The target is a bacterial hotdog fold thioesterase.

Target sequence: MIWKYPPNLDAINTIRQGTAVDHLGIQFTAIGDDWLEATMPVDHRTKQPAGILHGGATALLAETIGSVASVLVVDWPQQQPVGIELNISHLRSVSEGVVTGRAQVIRIGRRTHVWDIRVRDEDNRLIAVARLTMAIIS

Starting binder sequence: SPIAFIASLNKKELRENIKKHQREYAKVRRKYEEADAAGSSSALLEKYSAELLILMFIIMRLQAKLQ

Predicted structure:
Amino acid sequence: MIWKYPPNLDAINTIRQGTAVDHLGIQFTAIGDDWLEATMPVDHRTKQPAGILHGGATALLAETIGSVASVLVVDWPQQQPVGIELNISHLRSVSEGVVTGRAQVIRIGRRTHVWDIRVRDEDNRLIAVARLTMAIIS
Amino acid sequence: SPIAFIASLNKKELRENIKKHQREYAKVRRKYEEADAAGSSSALLEKYSAELLILMFIIMRLQAKLQ
Repeated sequence: MIWKYPPNLDAINTIRQGTAVDHLGIQFTAIGDDWLEATMPVDHRTKQPAGILHGGATALLAETIGSVASVLVVDWPQQQPVGIELNISHLRSVSEGVVTGRAQVIRIGRRTHVWDIRVRDEDNRLIAVARLTMAIIS
Repeated sequence: SPIAFIASLNKKELRENIKKHQREYAKVRRKYEEADAAGSSSALLEKYSAELLILMFIIMRLQAKLQ
């Protein structure tokens, strides 16, 4: 596994309390050897005025998953990840239910991490693809 | 909640709490390393790992508030 310590979803979810992540209902739900997943509801918290999931909420979900994944990888506090670029393409509208994002490692470098983030609806349809670059400060 | 507690602190209290939690982080990291070297149970290692994760995020939030 790529994680510095054995992962713990309850601990990861505890730190989200009282943040924008918590306010939008984002929850980390699964972690594998080299990937991290979280869900976000499609409701009044995350919708834009037209009644579909706001692209900005999807982007926040993607940034959050990749940023947390990088924090779990590094030898903290000697290494500290900072987000420097998010690229996201929105592929499908969603008007209800729950979306799931998965950050999959592309590269763990000494000075950068690169994550592939895919967001899917409840029918497993791809609704967004993102790439997040984290700078590793030491 | 840890977040509400952090929001209530002035800068002196923030610095004191950062040092306190950094000391606890170092202590729990040492306990993890000793338990891992001793071949302790996965349950014990996961307990210390959870503590380290929580402490790390608390310290990060305290440091962010201070700036």

All structures here are computed models of the binder with its target, and all outcomes are predictions drawn from them rather than measurements.

## Variant 1: S49→F

The change S49→F, in the binder's third helix, underperforms the starting design by a wide margin in silico. S49 sits against target P6 and hydrogen-bonds to its backbone. Phenylalanine has no hydroxyl for that bond, and its ring lies against target Y5, N8 and L72 instead. Elsewhere, binder R29 loses its hydrogen bond to target Y5, and binder A50 and I54 lose contact with target N8 and A11, respectively. These losses suggest that the ring is too bulky to let the helix seat properly. The starting design remains the baseline.

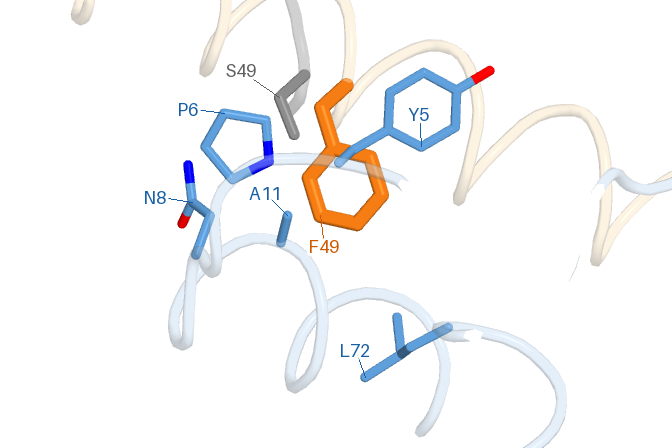
S49→F is shown with the old side chain in gray, the new one in orange, and target Y5, P6, N8, A11 and L72 in blue. In every panel, a dashed line is a polar contact in that particular model; a bond that most other predictions lack is treated as absent in the text.

## Variant 2: E46→R

With E46→R, also in helix 3, predicted performance is level with the baseline. Glutamate and arginine both only graze target P6 and N8, although binder S49 picks up a contact with target Y5. Tolerating a full charge reversal suggests that charge matters little at this edge of the interface. E46 stays.

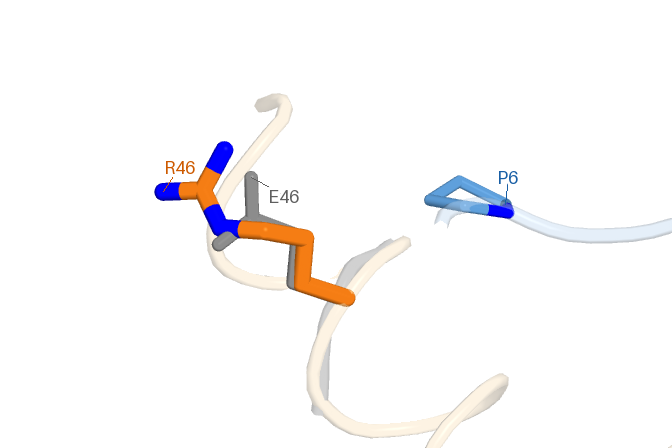
E46→R is shown beside target P6.

## Variant 3: M56→V

M56→V, in helix 3, underperforms the baseline in silico. Methionine reaches target V71 and W76, whereas valine touches only W76. Binder S49 gains a contact with target Y5, while binder R29 loses its hydrogen bond to that tyrosine. Valine is short, branches close to the backbone and is less suited to a helix, so its shape may matter more than any one lost contact. The change is dropped.

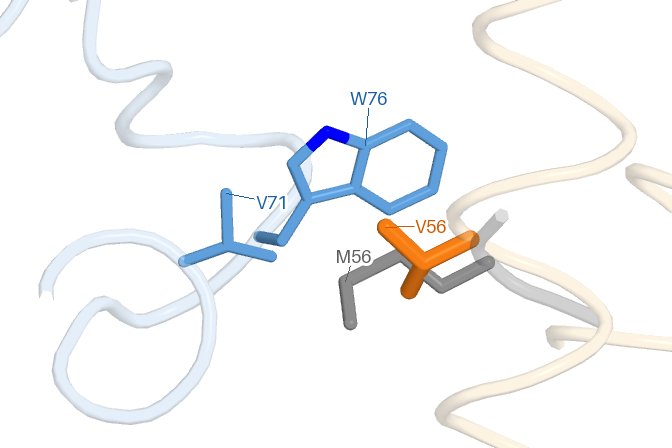
M56→V is shown with target V71 and W76.

## Variant 4: R61→Q

Near the end of helix 3, R61→Q leaves the computed outcome essentially unchanged. Arginine skims target I15, Q17, G18 and T19. Glutamine's amide forms a hydrogen bond to the backbone of target I15, and binder I54 also comes into contact with that residue. A new hydrogen bond need not bring a net gain, since both partners give up bonds to water to form it. The baseline keeps R61.

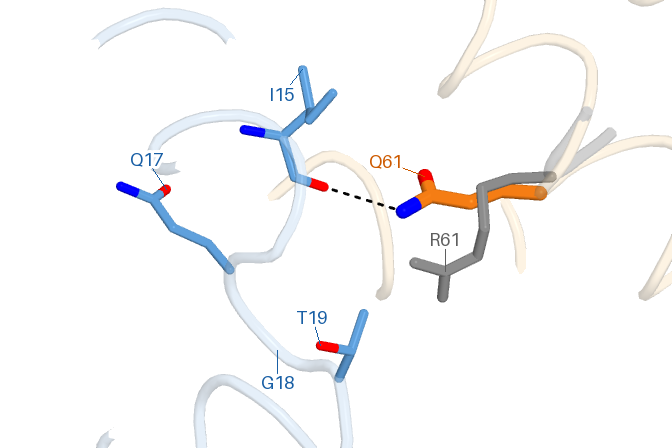
R61→Q appears alongside target I15, Q17, G18 and T19.

## Variant 5: R29→S

The variant carrying R29→S, in helix 2, underperforms in silico. Arginine spans the gap to the target, forming a hydrogen bond with Y5 and a salt bridge with D75. Serine makes neither and only brushes Y5. The likely cost is the loss of a long, positively charged side chain facing an acidic residue, and R29 is retained.

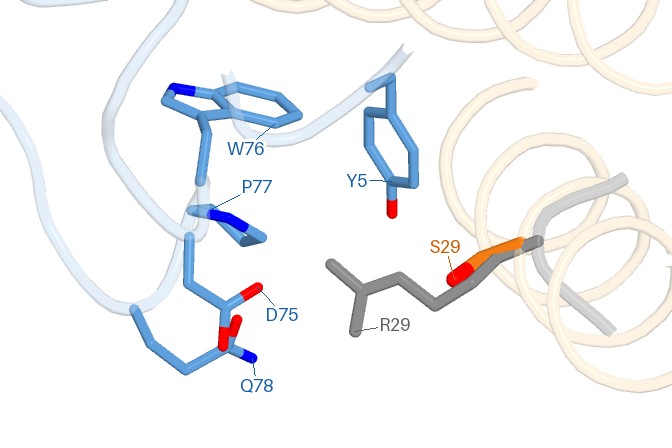
R29→S is shown with target Y5, D75, W76, P77 and Q78.

## Variant 6: R29→Y

R29→Y also underperforms the baseline in the predictions. The new ring rests against target Y5, but the hydrogen bond to Y5 and the salt bridge to target D75 are gone. Binder E46 gains contact with target P6, while binder S49 shifts its packing from target P6 to Y5. With both a small and a large neutral residue falling short, charge looks more important here than bulk. The baseline is unchanged.

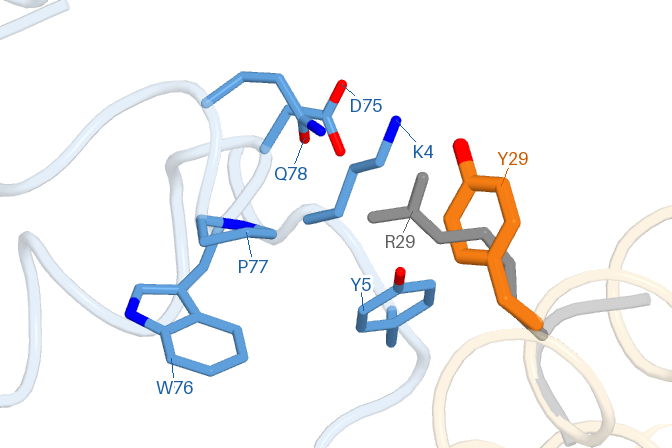
R29→Y is drawn with target K4, Y5, D75, W76, P77 and Q78.

## Variant 7: E46→D

E46→D performs on a par with the baseline in silico. Aspartate keeps the negative charge on a shorter side chain, retaining a glancing contact with target P6 and losing the one with N8. Those light contacts appear to contribute little, in agreement with the arginine variant at this position. The change is not carried forward.

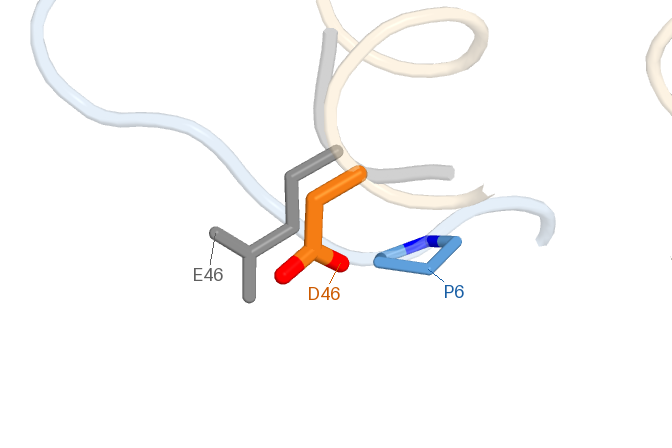
E46→D is shown next to target P6.

## Variant 8: Y48→K

The prediction for Y48→K, in helix 3, is about the same as for the baseline. Neither side chain engages the target consistently, which probably explains why a charged chain can replace an aromatic ring. A helix turns about 100 degrees per residue, so a tolerant position can sit right beside a sensitive one such as binder S49. Y48 stays.

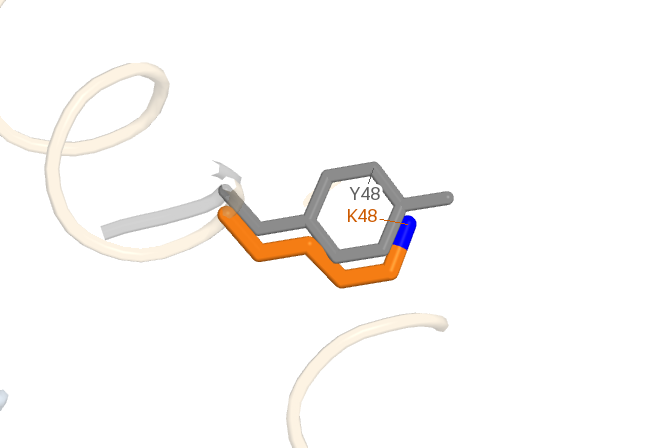
Y48→K is shown with no target residue near enough to be drawn.

## Variant 9: I54→F

I54→F, in helix 3, roughly matches the baseline in silico. Isoleucine contacts target A11, while the longer phenylalanine lies against T14 and I15, about a turn farther along the same target helix. One nonpolar contact patch seems to be traded for another of similar value. The baseline retains I54.

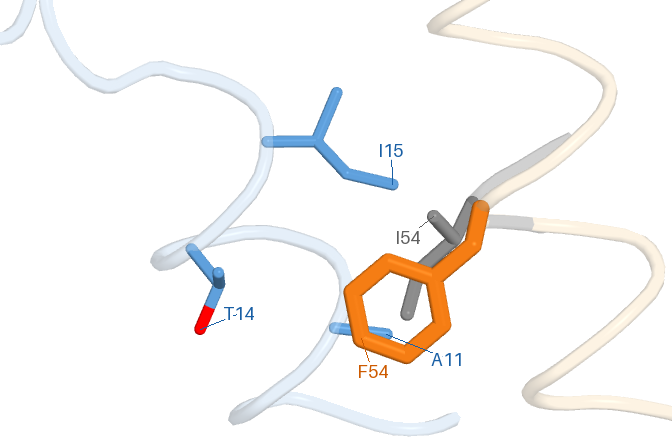
I54→F appears with target A11, T14 and I15.

## Variant 10: A50→V

A50→V makes no appreciable difference to predicted performance. At this helix 3 position, alanine and valine both rest against target N8. There seems to be room for a slightly larger side chain, but the added carbons find no new partner, and a polar asparagine offers them little hydrophobic surface. A50 is kept.

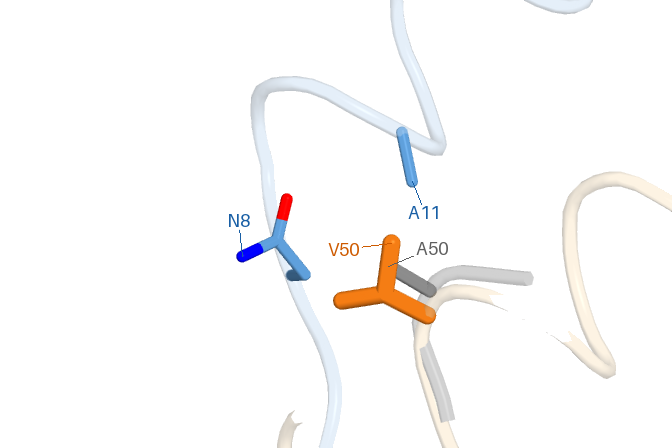
A50→V is shown with target N8 and A11.

## Variant 11: S49→D

In silico, S49→D greatly underperforms the baseline. The binder can no longer be placed on the target with confidence, so there are no reliable aspartate contacts to describe. Chemistry offers a possible reason: serine's hydroxyl can donate a hydrogen bond to the backbone carbonyl of target P6, whereas a carboxylate cannot and is costly to bury. The change is discarded.

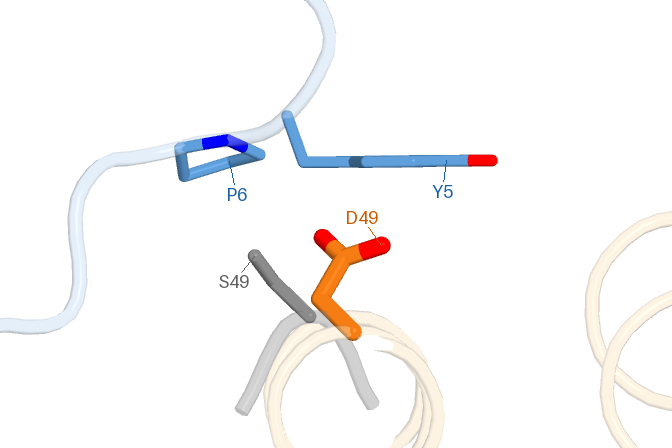
S49→D is drawn with target Y5 and P6.

## Variant 12: I3→L

I3→L, in helix 1, outperforms the baseline in silico. Isoleucine contacts target Q17 and G18, while leucine keeps only the contact with G18, so the contacts do not explain the gain. Isoleucine branches at its first side-chain carbon, and a residue that branches farther out may sit more comfortably in this helix, though that is conjecture. The variant with L3 becomes the baseline.

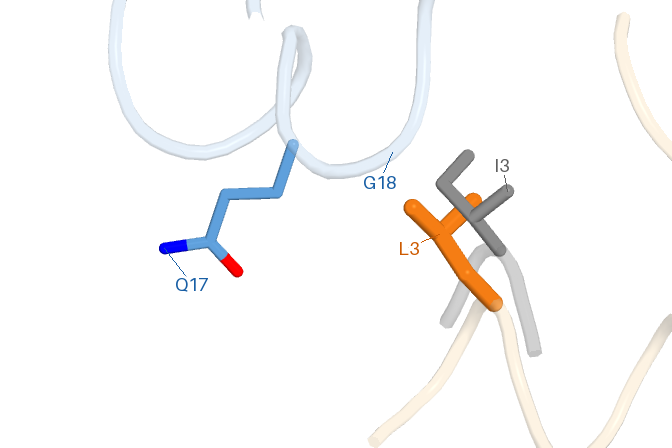
I3→L is shown beside target Q17 and G18.

## Variant 13: F57→I

Against the new baseline, F57→I comes out about even in the predictions. Both side chains extend from helix 3 to meet target I15. That nonpolar partner appears to accept an aliphatic neighbor as readily as an aromatic one, so the ring itself may be dispensable. F57 remains in place.

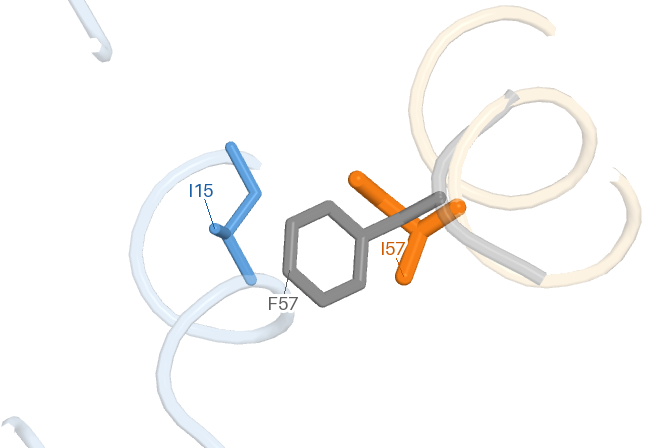
F57→I is shown with target I15.

## Variant 14: S49→M

S49→M underperforms heavily in silico. Modeling gives no dependable arrangement of the complex, leaving methionine's contacts unknown. Although flexible and uncharged, methionine is larger than serine and cannot replace its hydrogen bond to the backbone of target P6. Together with phenylalanine and aspartate, it points to a need for a small hydrogen-bond donor, though these variants do not separate size from bonding. S49 stays.

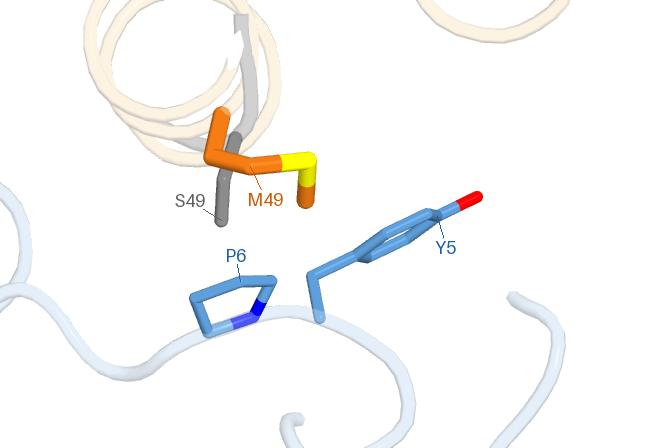
S49→M appears alongside target Y5 and P6.

## Variant 15: R29→K

With R29→K, the design holds level with the baseline in silico. In this baseline, R29 forms its salt bridge with target D75 and also lies near the positive charge of target K4. Lysine preserves the salt bridge without that close approach. Since serine and tyrosine lose the bridge and underperform, a positive charge within reach of D75 is probably what matters. R29 is carried forward.

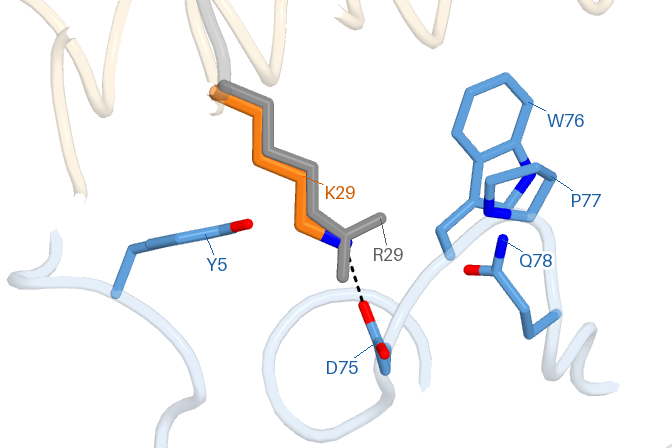
R29→K is shown with target Y5, D75, W76, P77 and Q78.

## Variant 16: M56→Q

M56→Q outperforms the baseline by a large margin in silico. Glutamine keeps methionine's contact with target W76 and gives up the one with V71, while binder S49 gains a contact with target Y5. The same shifts occur with M56→V, which underperforms, so they cannot explain the result. Glutamine has roughly methionine's length but ends in a polar amide, which may better suit the surroundings of the target's W76 loop. The baseline now carries L3 and Q56.

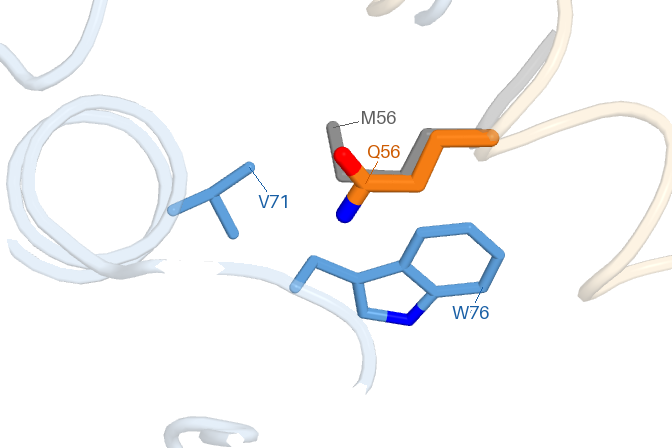
M56→Q is drawn with target V71 and W76.

## Variant 17: Q56→V

The variant with Q56→V sharply underperforms this baseline in the predictions. Both residues touch target W76, so the contacts again leave the difference unexplained. Across the variants at position 56, glutamine ranks above methionine and methionine above valine. That order is consistent with a preference for a long, helix-friendly side chain, ideally with a polar tip. Q56 is retained.

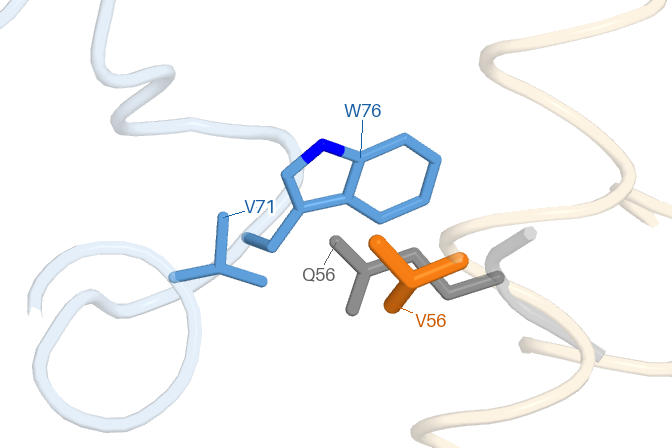
Q56→V is shown beside target V71 and W76.

## Variant 18: L3→F

L3→F outperforms the baseline in silico. In the baseline model, leucine makes only faint contact with target Q17 and G18, whereas phenylalanine lies against target T14, I15 and Q17. Binder S1 gains a hydrogen bond to target Q17 and binder P2 meets target T14, although binder S49 loses its contact with target Y5. The broad ring plausibly anchors the binder's N-terminus against the end of the target helix. F3 is carried forward.

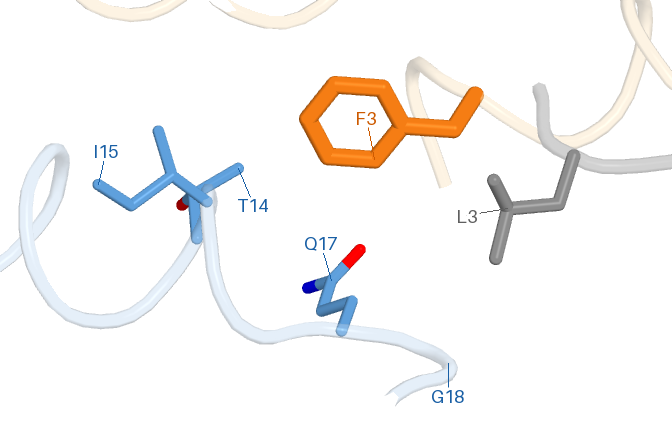
L3→F is shown with target T14, I15, Q17 and G18.

## The resulting design

The best design of the series differs from the start by I3→F / M56→Q. It far outperforms the starting design in silico, and its interface is modeled with confidence.

Final binder sequence: SPFAFIASLNKKELRENIKKHQREYAKVRRKYEEADAAGSSSALLEKYSAELLILQFIIMRLQAKLQ

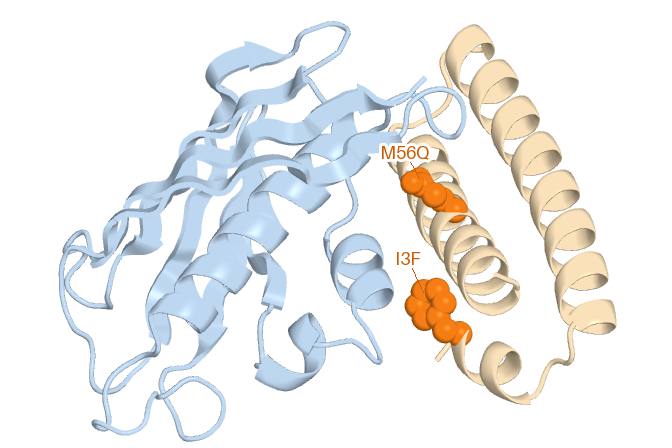
The whole final complex is shown with the target in pale blue, the binder in pale orange, and the side chains changed by I3→F / M56→Q as orange spheres.

## What this target wants from a binder

The predictions favor a binder that engages three neighboring parts of the target. At the target's Y5–N8 loop, they favor a serine at binder position 49, hydrogen-bonded to the backbone of target P6. Binder Y32, E46, A50 and L52 supply the surrounding contacts.

At the target's D75–W76 loop, they favor arginine or lysine at binder position 29 to pair with D75, and glutamine at position 56 against W76. Binder Y25, I59 and M60 also contact that tryptophan, with Y25 hydrogen-bonding to its backbone, although no variant tests them.

Along target A11–Q17, the favored contacts are mostly hydrophobic. Phenylalanine is the best residue tried at binder position 3, and either isoleucine or phenylalanine serves at 54 and 57. The untested binder L53 bridges this stretch and target L72. Binder positions 46, 48, 50 and 61 tolerate the changes tried without predicted benefit.

The predictions argue most strongly against bulk or negative charge at binder position 49, and also against losing the positive charge at 29 or placing valine at 56. Extra contacts alone are a poor reason to keep a change, since a new hydrogen bond or a larger side chain can leave predicted binding where it was.